The target is the protein component of bacterial ribonuclease P.

Target sequence: MKKNGLPKNLIAKNQSNISNLFINGHRLISQSFDLLYLPDQPKLTVLFAASKHFKTHVKKNEAKRLLRELFRKNKTSIPRNLSIALIAKKQIKKQKFTRLENEFTEMVFSAFR

Starting binder sequence: QEEAKERLMEELESYLEELDGISDEEEEEILEQFDEAFNFALSFSGDLDLEFEYELPNIDIYVDFDPDTGQLEVTYYPN

Structure prediction before any mutation:
């Protein structure tokens, strides 16, 4: 029974938060995308997701790219001690980028003020 | 599946080795995050495509991968 034999397990549990985020995370719902988050994490973890309901690989990548740009341009408003995922909906491609920014800012203000 | 993950992990490691200023600990964290994200994407049977971001002191890294096609794309932005 050696405590030293488990340091990797502790690290892996902290870094296995992707499953926990998608299963147990708090969910904010908007027209163009959803935001999932899990507070009290040791560092910022960020994911961008598109469902297979997008019909093609190109459309999935375009949706993830929009989410990536949205995050990049607005990330200073997000705490560093959480896990977060942005999940694109089909409507994301019909929206102007400024609309996406308003949706993001509203959700972040609601969740992390 | 394990073969595809291993190959993409080696490819990701190759990208990271070209970065100036990345620590061994930061590299290990990114590789561990890829392993977790790959396994999660695979368990969803292709219902979700994932990309993750990792922040380094001078550069942000975006890792996009497809377990079905075995393709990896790494994008960098100065921060």
């Amino acid at each position: 029974m050696k405590k030293n034999g488990l340091p990797k397990n502790l690290i892996a549990k902290n870094q296995s938060n992707i499953s926990n985020l998608f299963i147990n995370g708090h969910r904010l719902i908007s027209q163009s995308f959803d935001l999932l988050y899990l507070p009290d994490q040791p560092k910022l973890t960020v994911l961008f997701a598109a469902s297979k309901h997008f019909k093609t690989h190109v459309k999935k990548n375009e949706a993830k790219r929009l989410l990536r740009e949205l995050f990049r341009k607005n990330k200073t408003s997000i705490p560093r001690n959480l896990s977060i995922a942005l999940i694109a909906k089909k409507q994301i491609k019909k929206q102007k980028f400024t609309r996406l920014e308003n949706e993001f800012t509203e959700m972040v203000f609601s969740a992390f003020r | 599946q394990e073969e595809a993950k291993e190959r993409l992990m080696e490819e990701l490691e190759s990208y990271l080795e070209e970065l100036d200023g990345i620590s061994d600990e930061e590299e290990e964290e990114i590789l561990e995050q890829f392993d977790e994200a790959f396994n999660f994407a695979l368990s969803f049977s292709g219902d979700l495509d994932l990309e993750f971001e990792y922040e380094l002191p001078n550069i942000d890294i975006y890792v996009d991968f497809d377990p079905d096609t075995g393709q990896l794309e790494v994008t960098y932005y100065p921060n």

All structures and binding outcomes described here are computed predictions, not measurements.

The first candidate gives the binder aspartate in place of Glu28 and phenylalanine in place of Glu51, and affinity will probably fall sharply. Glu28 only grazes target Lys8, whereas Glu51 pairs its backbone with target Phe48, lies against that residue and forms a salt bridge with target Arg68. Phenylalanine cannot supply the charge, a likely reason why the candidate has no reliable placement. The starting design remains the parent, the best so far and the basis for further edits.

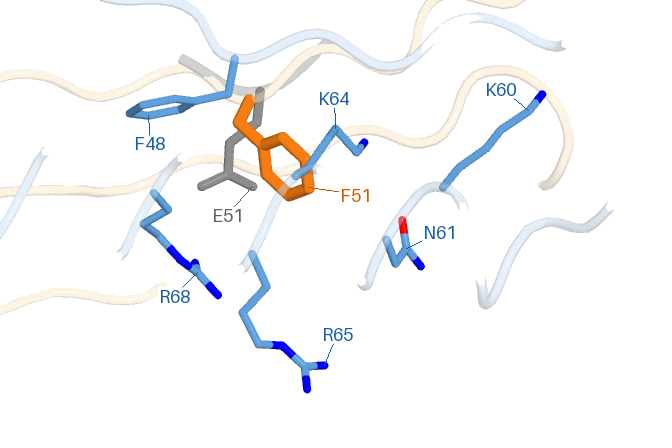
Phenylalanine (orange) in place of Glu51 (gray), overlaid on the parent's pose, with target residues including Phe48, Lys64 and Arg68 in blue. Dashes in these pictures mark polar contacts in a single prediction; some don't hold up in repeat predictions, and the text doesn't count them.

With arginine in place of Ala37 and glutamine in place of Asp49, predicted binding is severely impaired. Ala37 brushes target Ile18, and Asp49 lies against target Lys60 and Lys64, forming a salt bridge with the former. No convincing complex emerges, and either the added bulk or the lost charge could be responsible.

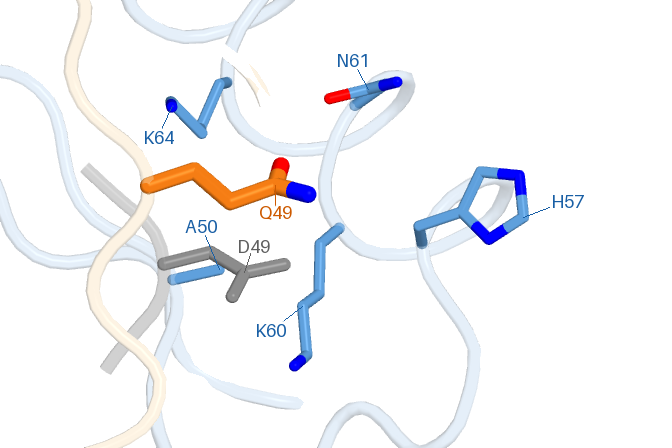
Glutamine in place of Asp49, near target Ala50, Lys60 and Lys64.

Once the binder has isoleucine in place of Glu36, tyrosine in place of Phe40 and histidine in place of Tyr62, binding is expected to drop far below the parent's. Glu36 hydrogen-bonds to the backbone of target Asn17, Phe40 covers target Ile18, Ser19 and Phe22, and Tyr62 rests on target Phe48, Arg68 and Arg72. With all three changed and the docking uncertain, no single edit can be blamed.

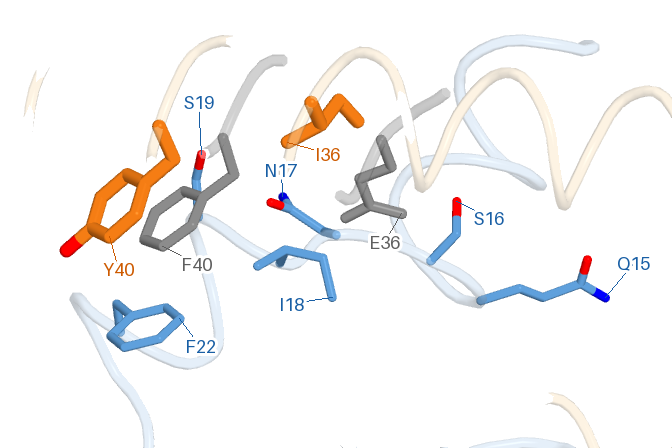
Tyrosine in place of Phe40 and isoleucine in place of Glu36, near target Asn17, Ile18 and Phe22.

With asparagine in place of Glu51, affinity will probably decrease greatly. The binder can no longer be positioned with confidence. Asparagine could in principle keep the backbone pairing, but it is shorter and neutral, so this lone edit suggests that glutamate's reach and charge toward target Arg68 matter.

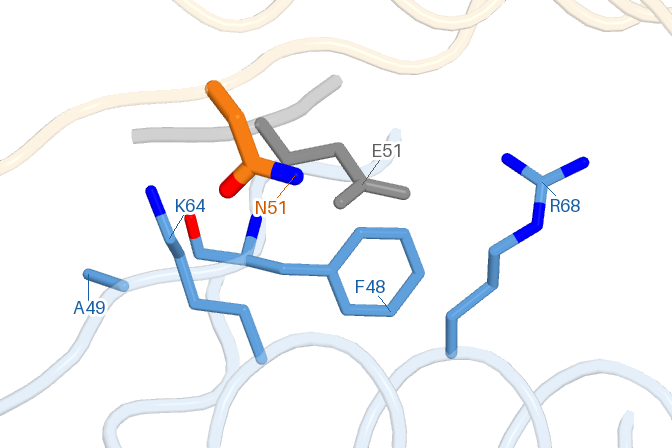
Asparagine in place of Glu51, near target Phe48 and Arg68.

The candidate with glutamine in place of Glu36, leucine in place of Phe52 and glutamine in place of Glu55 is greatly impaired in modelled binding. It gives up the aromatic ring against target Leu47 and two negative charges, one paired with target Arg80. No dependable structure is available to separate these losses.

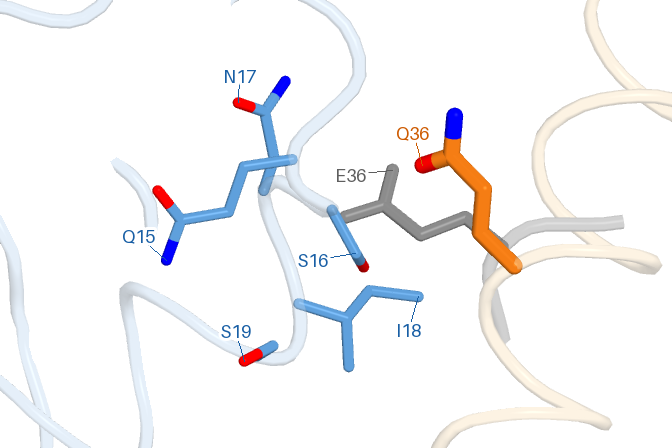
Glutamine in place of Glu36, near target Ser16, Asn17 and Ile18.

Given glutamate in place of Asp68, binding is expected to increase relative to the parent. Neither side chain makes a lasting target contact from this binder loop, so the contacts leave the gain unexplained. This candidate becomes the parent.

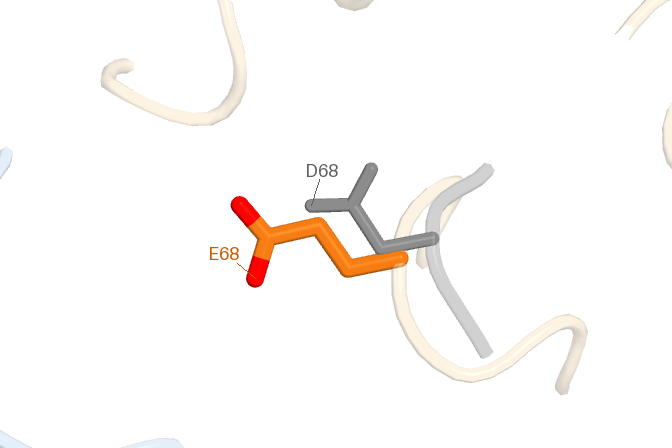
Glutamate in place of Asp68, with no target residue close enough to show.

With glutamate in place of Phe44, affinity will probably decrease. Neither residue steadily touches the target from the binder's second helix, so the effect appears indirect. Binder Phe52 loses its packing with target Leu47, while binder Glu53 trades contacts with target Val46 and Lys75 for one with Phe48. The parent stands.

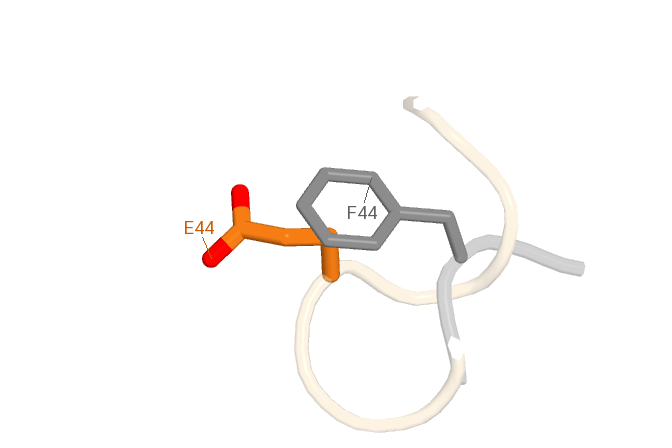
Glutamate in place of Phe44, with no target residue nearby.

Computed binding is badly impaired with histidine in place of Phe40, phenylalanine in place of Glu53 and aspartate in place of Tyr77. In the parent, Phe40 covers the patch around target Ile18, Glu53 forms a salt bridge with target Lys75, and Tyr77 leans on target Arg72. Disturbing any of these might explain why the candidate finds no clear seat.

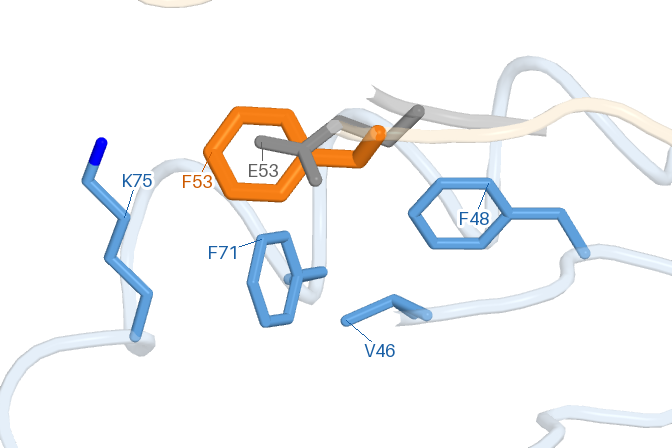
Phenylalanine in place of Glu53, near target Val46, Phe71 and Lys75.

Once the binder carries glutamate in place of Phe44, threonine in place of Asp49 and isoleucine in place of Pro67, binding is expected to rise above the parent's. Thr49 keeps the backbone pairing with target Ala50 and exchanges the salt bridge to target Lys60 for a hydrogen bond to Lys64. Its branched side chain also suits a strand. Binder positions 44 and 67 make no persistent target contact.

Since Glu44 alone is unfavorable, the gain plausibly comes from Thr49, Ile67 or the combination. Binder Glu53 again loses its packing with target Val46 and its bridge to Lys75, so those losses seem tolerable. All three edits pass into the new parent.

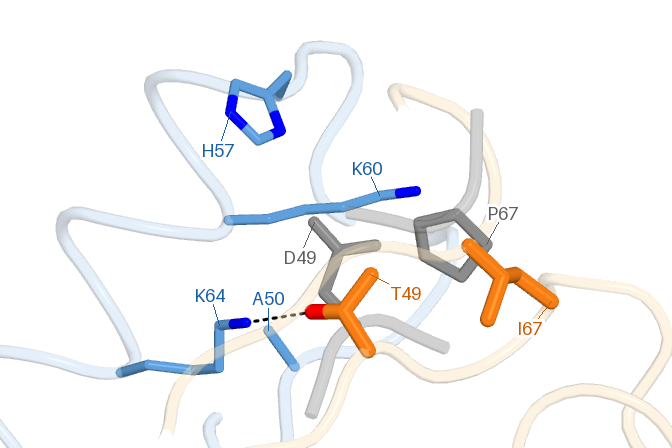
Threonine in place of Asp49 and isoleucine in place of Pro67, with target Ala50, His57, Lys60 and Lys64.

With leucine in place of Glu36, affinity will probably fall steeply. The glutamate hydrogen-bonds to the backbone of target Asn17 and Ile18, where a helix begins and an acidic side chain is typically welcome. Leucine cannot accept these bonds. It lies against target Asn14, Gln15 and Ile18, and the binder shifts, suggesting that a polar anchor has been lost.

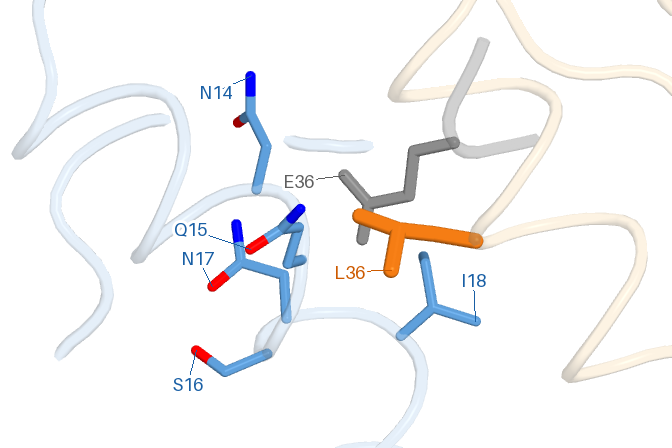
Leucine in place of Glu36, beside target residues Asn14 through Ile18.

Predicted binding is strongly impaired with serine in place of Asp47 and tryptophan in place of Thr49. Both positions keep their backbone pairing, but the packing against target Lys52 and the hydrogen bond to target Lys64 disappear. Binder Leu48 and Asp66 also let go of target Ser51 and His57, respectively, perhaps because tryptophan crowds this end of the strand.

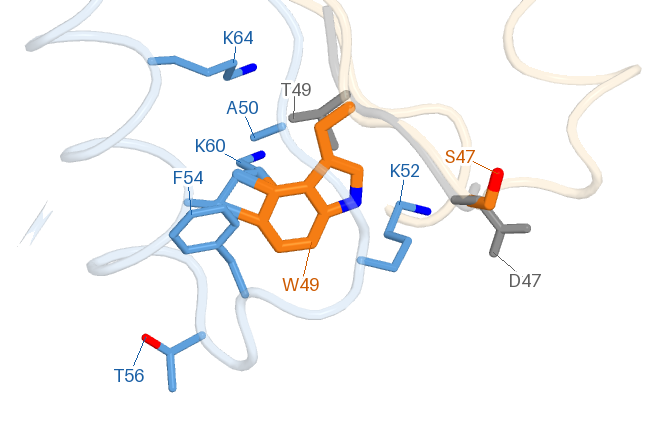
Tryptophan in place of Thr49 and serine in place of Asp47, near target Lys52, Lys60 and Lys64.

Given isoleucine in place of Phe52, binding is expected to decrease relative to the parent. Both residues only skim target Val46 and Leu47. Binder Glu53 gains packing with target Val46 while binder Tyr54 loses a hydrogen bond to target Lys43, a mixed exchange that offers no clear explanation.

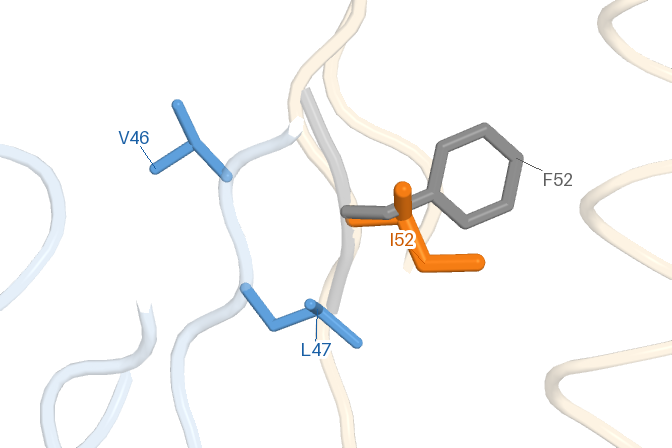
Isoleucine in place of Phe52, beside target Val46 and Leu47.

With leucine in place of Asp60 and glutamate in place of Asp66, affinity will probably decline. Leu60 forfeits a salt bridge to target Lys75, and Glu66 keeps the hydrogen bond to target His57 but not the packing. Among other rearrangements, binder Glu55 also loses its bridge to Lys75, and leaving that lysine without these acidic partners may be costly.

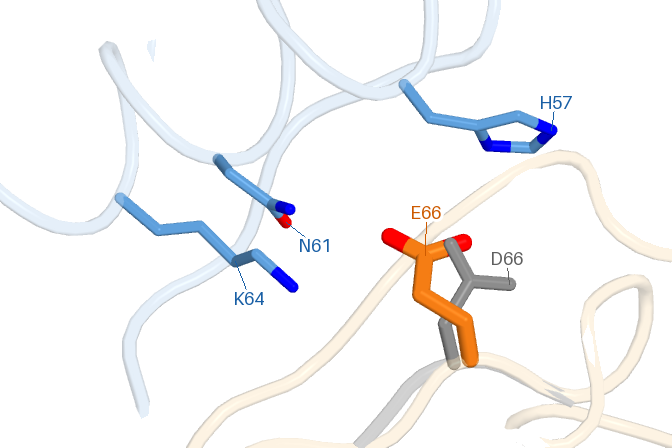
Glutamate in place of Asp66, near target His57, Asn61 and Lys64.

The candidate with tyrosine in place of Glu55 is heavily impaired in computed binding. In the parent, this glutamate forms salt bridges with target Lys75 and Arg80. A bulky neutral ring can replace neither, which may be why no trustworthy arrangement is found.

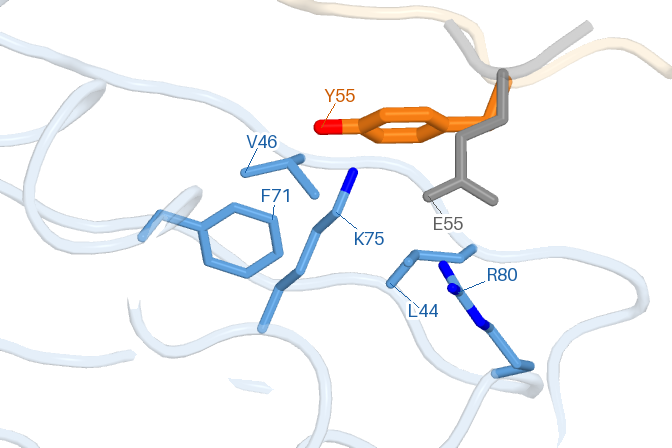
Tyrosine in place of Glu55, near target Phe71, Lys75 and Arg80.

Once the binder has leucine in place of Glu32, lysine in place of Asp47 and asparagine in place of Leu50, binding is expected to be far weaker than the parent's. The original residues respectively graze target Lys8, lie against target Lys52 and cover target Ala49. The new complex is unresolved, but repulsion between lysines and a polar group at a nonpolar contact are both plausible liabilities.

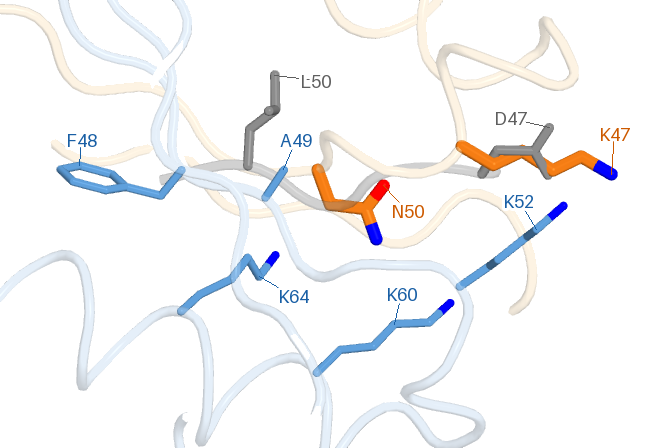
Lysine in place of Asp47 and asparagine in place of Leu50, near target Ala49 and Lys52.

With threonine in place of Leu31, phenylalanine in place of Leu48 and tyrosine in place of Phe52, affinity will probably decrease. Binder position 48 still meets target Phe22 and Ser51, position 52 still skims target Val46 and Leu47, and position 31 has no regular target partner. These unchanged contacts do not account for the decline.

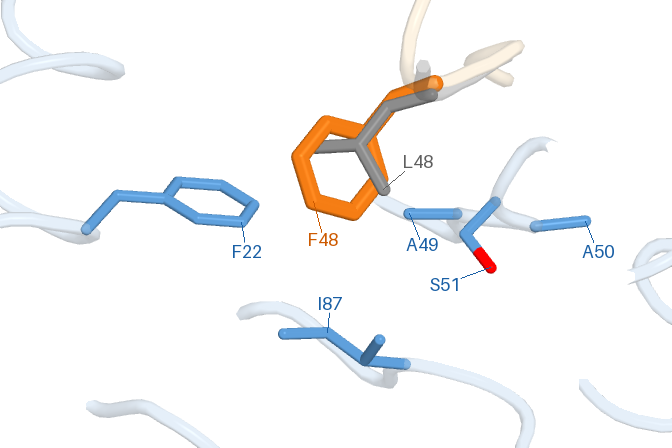
Phenylalanine in place of binder Leu48, near target Phe22, Ser51 and Ile87.

Given phenylalanine in place of Leu31 and leucine in place of Glu53, binding is expected to exceed the parent's. Leu53 retains the backbone pairing with target Val46 and now packs against that valine as well as target Phe71, a natural setting for a nonpolar side chain. Binder Glu68 gains a salt bridge to target Lys60 and binder Thr75 settles against target Arg68, although binder Tyr54 loses its bond to target Lys43. Phe31 makes no steady target contact but may contribute indirectly. Both edits are carried forward.

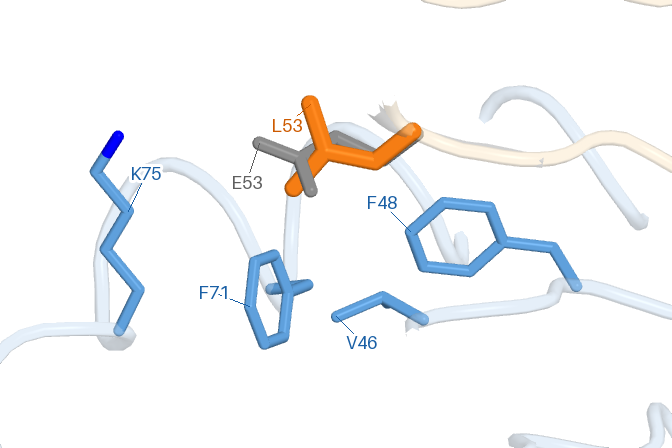
Leucine in place of Glu53, near target Val46, Phe48 and Phe71.

Modelled binding is severely impaired with alanine in place of Leu50 and methionine in place of Tyr62. Alanine shortens the side chain covering target Ala49, and methionine removes the ring lying against target Phe48, Arg68 and Arg72. The binder's placement becomes uncertain, and either loss of packing could be the cause.

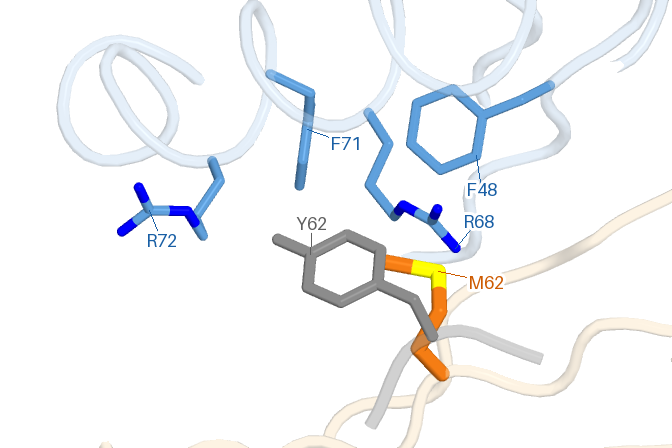
Methionine in place of Tyr62, near target Phe48, Arg68 and Arg72.

The best design overall therefore carries Phe31, Glu44, Thr49, Leu53, Ile67 and Glu68. Its interface is modelled with confidence, and it is predicted to bind far better than the starting design.

Final binder sequence: QEEAKERLMEELESYLEELDGISDEEEEEIFEQFDEAFNFALSESGDLTLEFLYELPNIDIYVDFDIETGQLEVTYYPN

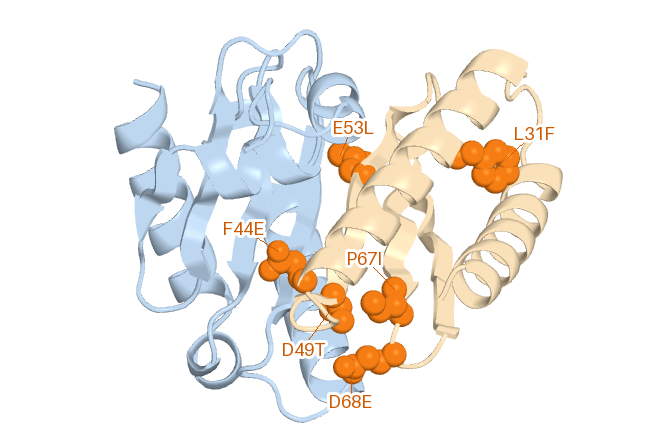
The final complex, with the target pale blue, the binder pale orange and side chains that differ from the start as orange spheres.

For this target, the predictions favor a binder that pairs its backbone, at positions 47, 49, 51 and 53, with target Lys52, Ala50, Phe48 and Val46, and supports that pairing with well-placed acids. Single edits make the strongest case for Glu51 beside target Arg68, Glu55 beside target Arg80 and Glu36 at the backbone around target Ile18. They also favor phenylalanine over isoleucine at binder position 52, next to target Leu47.

Combined edits give more tentative support to compact, polar Thr49 near target Lys64, aliphatic Leu53 against target Val46 and Phe71, and acidic Asp60 at target Lys75. The same holds for aromatic Phe40 over target Ile18 and Phe22, Leu50 over target Ala49, and Tyr62 against target Phe48, Arg68 and Arg72. The predictions chiefly discourage neutralizing the anchoring glutamates and, less certainly, adding bulk at binder position 49, facing target Lys52 with a positive charge or trimming the nonpolar contacts.